User: What surface does this nanobody cover on its target, a bacterial molybdopterin synthase sulfur carrier subunit?

Target: MTVKVRFFAVLRERTGVSSTVLTFEGSPSVHEAWQLLQQQYPVLGPFSECVTFAVNREYVNQHHRLHDGDELALIPPVSGGCDREVQ

Starting nanobody: QVQLQESGGGVVGPGGSLRLACAFSGRTFSDYIMAWFRQTPGEERDFVAAISPSGGLRSYGDFVEGRFTITRDNAKNTVNLQMNFLKPEDTADYYCAAADAREEIVEYDYWGQGTQVTVSS

Structure prediction before any mutation:
Amino acid sequence: MTVKVRFFAVLRERTGVSSTVLTFEGSPSVHEAWQLLQQQYPVLGPFSECVTFAVNREYVNQHHRLHDGDELALIPPVSGGCDREVQ
Amino acid sequence: QVQLQESGGGVVGPGGSLRLACAFSGRTFSDYIMAWFRQTPGEERDFVAAISPSGGLRSYGDFVEGRFTITRDNAKNTVNLQMNFLKPEDTADYYCAAADAREEIVEYDYWGQGTQVTVSS
Repeated sequence: MTVKVRFFAVLRERTGVSSTVLTFEGSPSVHEAWQLLQQQYPVLGPFSECVTFAVNREYVNQHHRLHDGDELALIPPVSGGCDREVQ
Repeated sequence: QVQLQESGGGVVGPGGSLRLACAFSGRTFSDYIMAWFRQTPGEERDFVAAISPSGGLRSYGDFVEGRFTITRDNAKNTVNLQMNFLKPEDTADYYCAAADAREEIVEYDYWGQGTQVTVSS
């Protein structure tokens, strides 16, 4: 089973790729996927508190379960970063 | 404390296969994200593969191109890397790493000593 991960805006710039693929068994959560992606792309770590998740173009929270063929979008804030001072 | 011991490295011809193993001890293995990294002298460490605590989710570095498979056996406290269709570019020291998935900041706090893989033409 696979999930396609899409990186948008600054996340695409920082990772250097527009997408990647995760393989899985069972029903992993978006949270588990985010943790694993940070291990592959450490530059994602600073965005943990401000990244928005969407699955198949619908916003979801970190507890959402992923299914085969899902597309997980990682959407940073419009300002392009999760800076130390968020106002 | 966590201890990691890699094994299974060696010398193989191009197109060959090797299976790396990493033994984990000291804490509850099923709480850890496990990963493989590799490094050649004078270069930065490259991400190879990672596997979630349950084994249900896996990711691979782009250079893997479907040639490697990471697995874990939580009953035996081991993680493996099956490496197929090896190329000379895969020659490196391969390191097992562990990160506590329960922590707010998930970092690889524990590393093995490495196992050398050499793909000679």

Expert: It covers a target helix bearing E32, Q35, L36, Q39 and Q40, plus the neighbouring strand and loop from L22 to P28. The binder's CDR2 reaches across strand and helix, while CDR3 meets the helix's glutamines. Numbering is sequential along each chain, not an antibody scheme. All structures and binding effects here come from computation rather than measurement.

User: Take binder changes A99→S and E103→S in CDR3. A99 grazes the target's Q39, and E103 has no lasting contact. What happens?

Expert: This design is a better predicted binder and becomes the template, the basis for further changes. S99 hydrogen-bonds to the target's Q39, and S103 brushes Q35. A hydroxyl suits a glutamine amide, which may explain the gain, though either change could contribute.

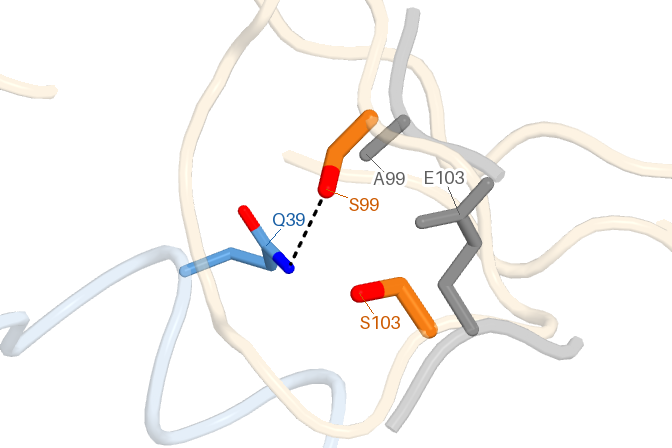
Binder changes A99→S and E103→S near target Q39, with old side chains gray, new ones orange and target residues blue. Throughout, dashed lines are the polar contacts of just the one model drawn; some don't hold up in repeat predictions, and the text doesn't count them.

User: What about G56→A with V106→L? The binder's G56 pairs backbones with target E25, and V106 rests on Q38 and Q39.

Expert: The pair brings a predicted gain, and both are kept. A56 preserves the backbone bond, while L106 lies against the target's Q35. Alanine may stiffen CDR2, or leucine's longer reach may help.

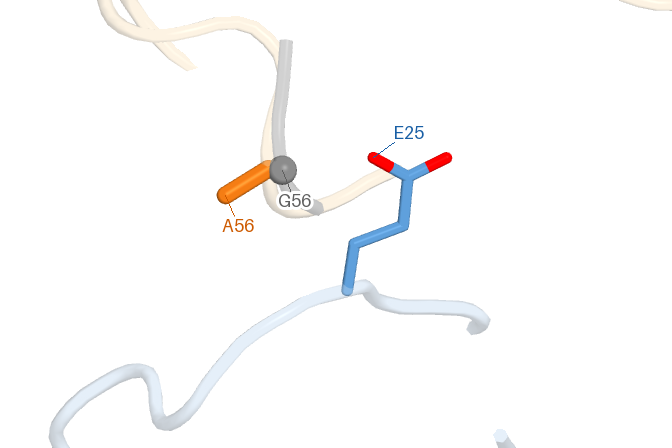
G56→A beside target E25.

User: And S52→A, G55→S and E104→G? S52 just reaches the target's L36; the others make no stable contact.

Expert: Together they are predicted to be advantageous and join the template. S55 takes over the backbone bond to target E25 and packs against P28. A56 now leans on E25, and binder S54 hydrogen-bonds to target E32. A52 still skims L36, and G104 has no steady partner. A more closely seated CDR2 is the likely benefit.

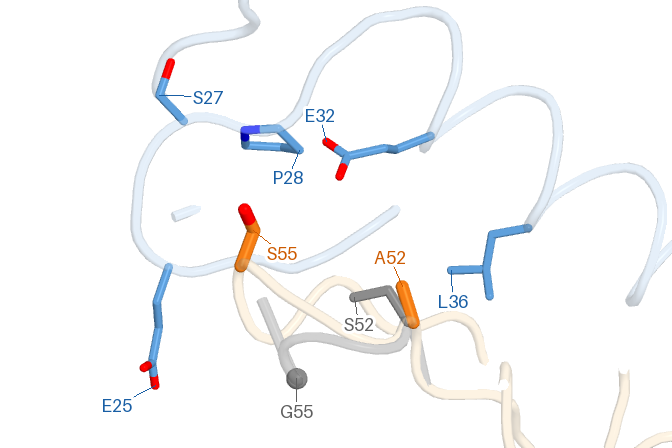
G55→S and S52→A near target E25, P28, E32 and L36, with the old binder overlaid on the new pose.

User: Suppose S55→R comes with L57→A. S55 holds the target's E25 and P28, and L57 nestles among L22, F24, P28, E32, A33 and L36.

Expert: That is a far poorer predicted binder, so the template stands. No reliable pose emerges. Alanine probably leaves the largely hydrophobic pocket between strand and helix underfilled, though arginine could also crowd the loop.

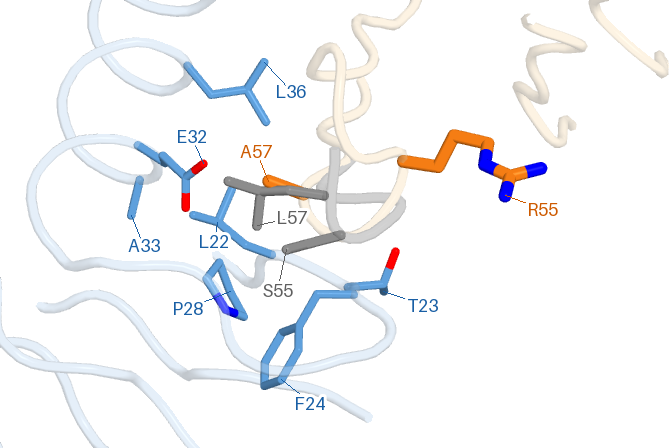
L57→A and S55→R overlaid on the earlier pose, near target L22, F24, P28 and L36.

User: How do A52→G and S99→D fare? A52 lightly touches target L36, and S99 hydrogen-bonds to Q39.

Expert: A large predicted loss rules them out. The complex has no trustworthy arrangement, so any reason is tentative: glycine may loosen CDR2, and aspartate may put a charge where a neutral hydroxyl fits.

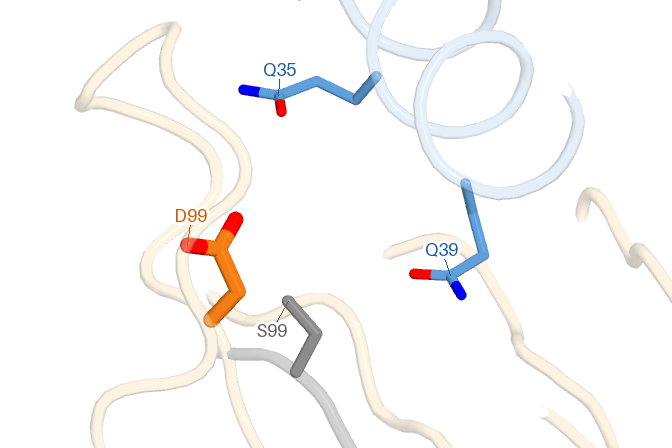
S99→D beside target Q35 and Q39.

User: Consider L57→T with L106→F. L57 occupies the pocket by target F24 and L36, while L106 now contacts Q38.

Expert: They are predicted to be very damaging and are dropped. The binder's placement becomes uncertain. Threonine is shorter and more polar than leucine, plausibly a poor match for that pocket, but the phenylalanine may share the blame.

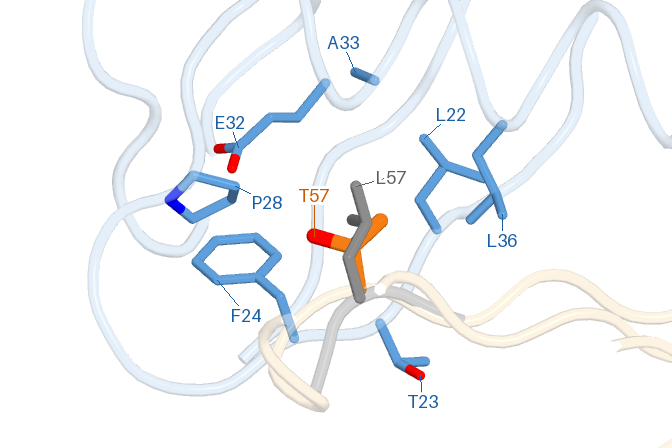
L57→T overlaid on the earlier pose, among target L22, F24, A33 and L36.

User: What of S55→G and L106→I, where S55 meets target E25 and P28, and L106 meets Q38?

Expert: The result is a much poorer predicted binder, and neither is kept. I106 spreads over the target's Q38, Q39, P42 and G45, with a backbone bond to Q39. However, G55 loses its contacts, the E25 backbone bond returns to A56, and S54 releases E32. The rearranged CDR2 may cost more than CDR3 gains.

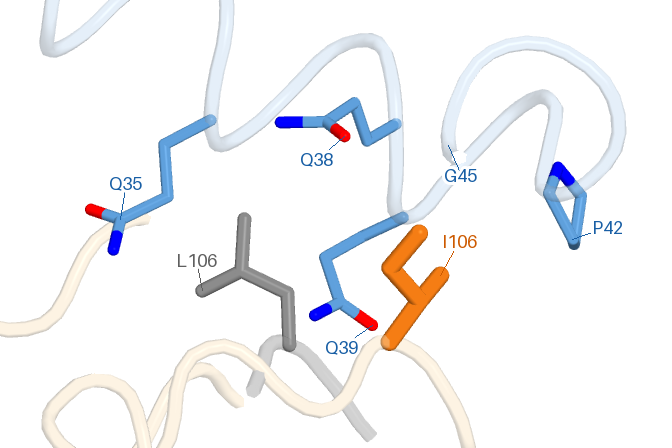
L106→I near target Q38, Q39, P42 and G45.

User: And S59→M, S99→H and Y108→N? S59 sits on target L36, S99 bonds to Q39, and Y108 currently has no steady partner.

Expert: The predicted loss is large, leaving the template unchanged. M59 reaches the target's L22, L36, L37, Q40 and Y41, H99 both bonds to and packs against Q39, and N108 stays unengaged. These richer contacts do not explain the loss.

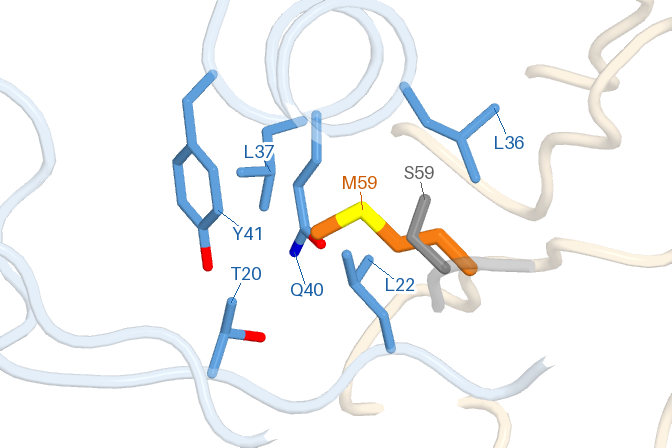
S59→M among target L22, L36, L37, Q40 and Y41.

User: How about R58→M with S59→F? R58 pairs backbones with target T23, and S59 touches L36.

Expert: This pair is predicted to be tolerated, leaving things about level, so the template stays. The pose shifts: F59 covers the target's L22, L36 and L37, and M58 rests on E25 without the T23 bond. Binder I33, F47 and A50 lose contacts with Q39, Q40 and L36, respectively. New packing seems to offset what is surrendered.

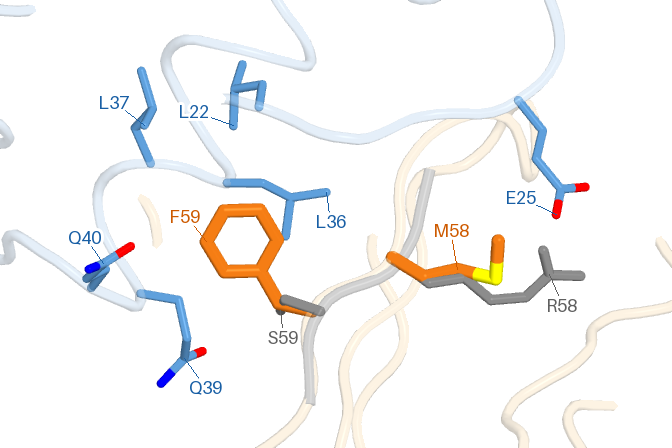
S59→F and R58→M near target L22, E25, L36 and L37, with the old binder overlaid on the new pose.

User: What follows from I51→R and A52→P? Both old residues only graze the target's L36.

Expert: A steep predicted loss follows, and both are discarded. No dependable pose is found. These positions may mainly support CDR2's shape, which proline's constrained backbone or a charge replacing isoleucine could upset.

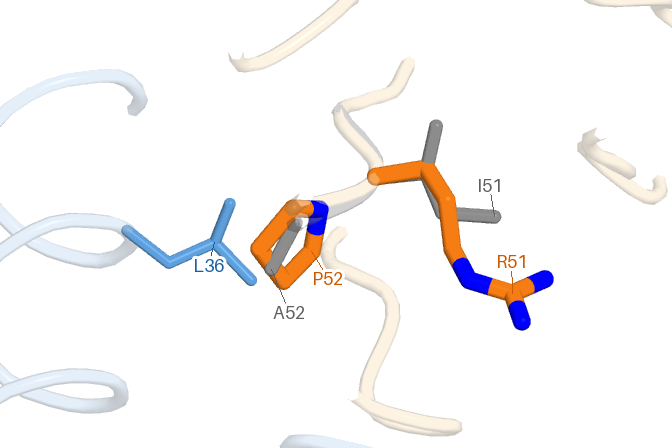
A52→P and I51→R overlaid on the earlier pose, near target L36.

User: Take L57→Y with E107→S. L57 fills the target's pocket beside F24, and E107 brushes Q39.

Expert: This is a far poorer predicted binder and is set aside. Its docking is unresolved. Tyrosine may be too bulky for the pocket, although the serine's effect cannot be separated.

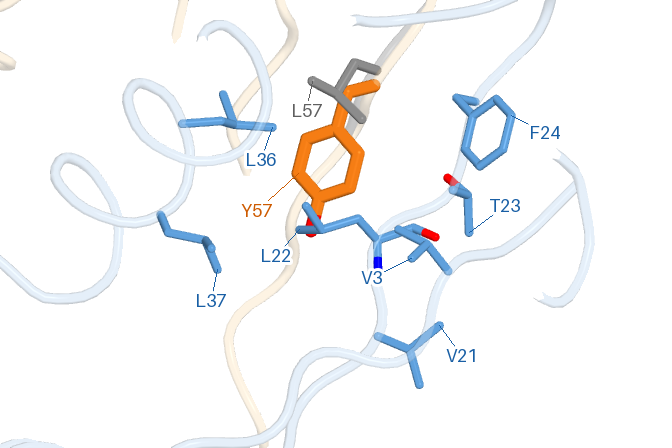
L57→Y overlaid on the earlier pose, near target V21, L22, F24, L36 and L37.

User: And Y108→H with D109→A? Neither old residue holds a steady contact with the target.

Expert: They yield a large predicted gain and enter the template. Neither new residue engages the target either, but elsewhere binder R102 takes over from A101 in making a backbone hydrogen bond to Q35. The S103 backbone bonds to Q38, and A50 packs against Q39. The effect is probably indirect, letting CDR3 settle along the helix.

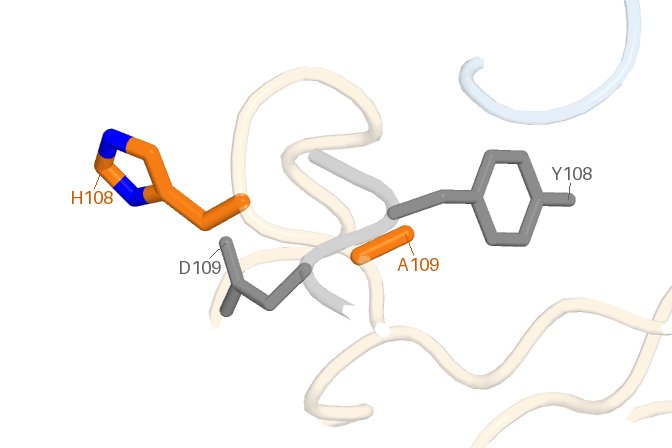
Y108→H and D109→A, with the old binder overlaid on the new pose and no target residue close enough to draw.

User: What about R58→Y and G104→Y? R58's backbone bonds to target T23, and G104's now bonds to Q39.

Expert: The combination is predicted to be strongly damaging and is not adopted. Y58 keeps its bond and packs on the target's T23 and F24. Y104 reaches H31, S48 and E49, with backbone bonds to Q38 and S48 instead of Q39. Binder S55 loses its E25 bond and I33 leaves L36, suggesting that the rings disturb the central fit.

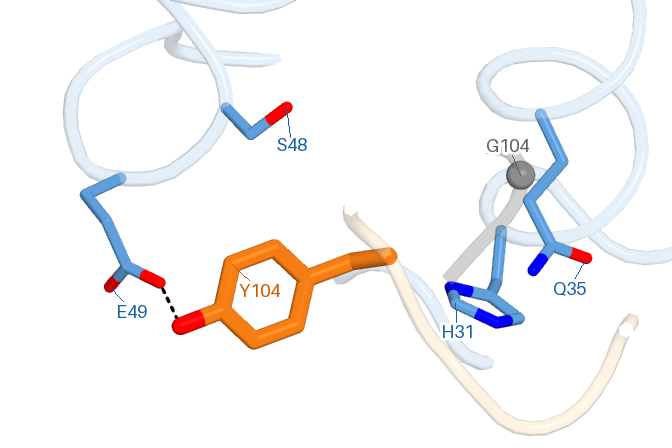
G104→Y near target H31, Q35, S48 and E49, with the old binder overlaid on the new pose.

User: Consider L57→I with S103→L. L57 sits in its pocket, and S103's backbone bonds to target Q35 and Q38.

Expert: The design shows a large predicted loss, so the template holds. I57 retains the pocket contacts except E32, while L103 disengages. Binder I33 and A50 leave target L36, and S55 loses its E25 bond. Isoleucine's different branching may seat CDR2 less well, or the lost CDR3 bonds may dominate.

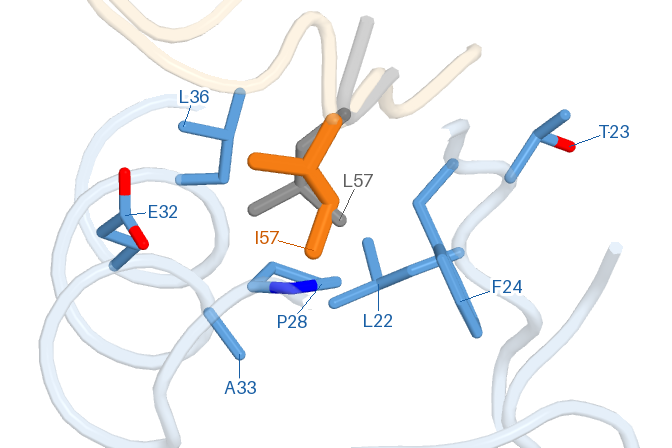
L57→I among target L22, F24, P28, E32, A33 and L36.

User: How do A52→Y and R102→H compare? A52 skims target L36, and R102's backbone bonds to Q35.

Expert: They make a much poorer predicted binder and are left out. Y52 packs against the target's E32 and Q35 and hydrogen-bonds to Q35, which H102 only brushes. The bonds from binder S54 to E32 and S103 to Q38 disappear. Tyrosine may win its contacts by displacing its neighbours.

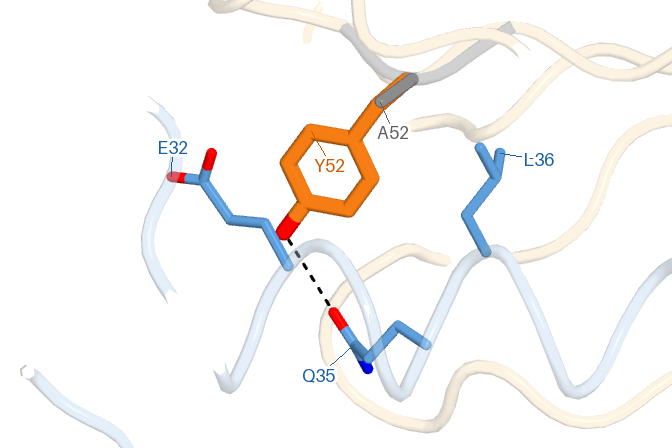
A52→Y beside target E32, Q35 and L36.

User: And A56→V with S103→R? A56 leans on target E25, and S103 bonds through its backbone to Q35 and Q38.

Expert: These are predicted to be highly damaging and are not carried forward. V56 still touches E25, but binder S55 loses both its E25 bond and its P28 packing, and R103 finds no stable partner. Extra bulk in either loop could spoil the close backbone approach.

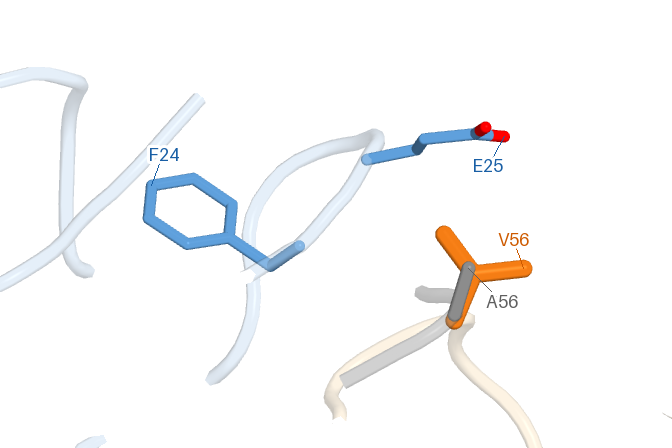
A56→V beside target F24 and E25.

User: Which design comes out best overall?

Expert: The template carrying S52→A, G55→S, G56→A, A99→S, E103→S, E104→G, V106→L, Y108→H and D109→A. It is a far better predicted binder than the start, with a confidently modelled interface.

Its sequence: QVQLQESGGGVVGPGGSLRLACAFSGRTFSDYIMAWFRQTPGEERDFVAAIAPSSALRSYGDFVEGRFTITRDNAKNTVNLQMNFLKPEDTADYYCAASDARSGILEHAYWGQGTQVTVSS

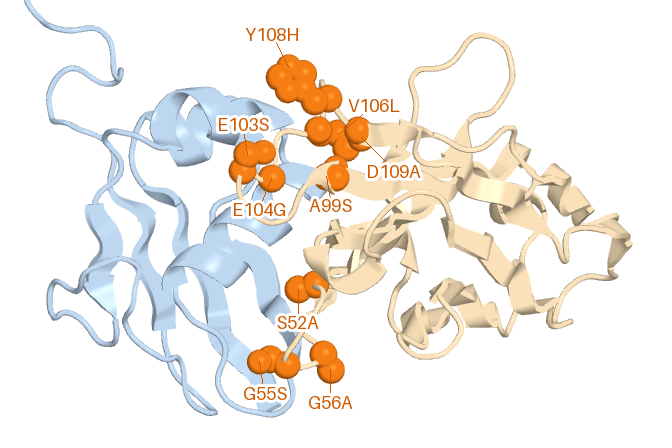
The final complex, with the target pale blue, the binder pale orange and side chains that differ from the start as orange spheres.

User: What does this target want from a binder?

Expert: The predictions favor leucine at binder position 57, in the pocket lined by target L22, F24, A33 and L36. Around it they favor small residues: A52, S54 bonding to target E32, and S55 and A56 against E25, with R58's backbone pairing with T23. Binder I33, F47, A50 and S59 cover the helix around L36, Q39 and Q40.

The target's glutamines appear to want hydrogen bonds: from the binder's S99 to Q39, S59 and Y60's backbone to Q40, and the backbone of R102, S103 and G104 to Q35, Q38 and Q39. Binder L106 rests on target P42, and H108 with A109 seems to help indirectly.

The predictions argue against replacing L57 or S55, adding bulk at 52, 56, 103 or 104, and chasing extra contacts at the expense of backbone bonds. Because every change comes with at least one other, these preferences for individual positions remain inferences.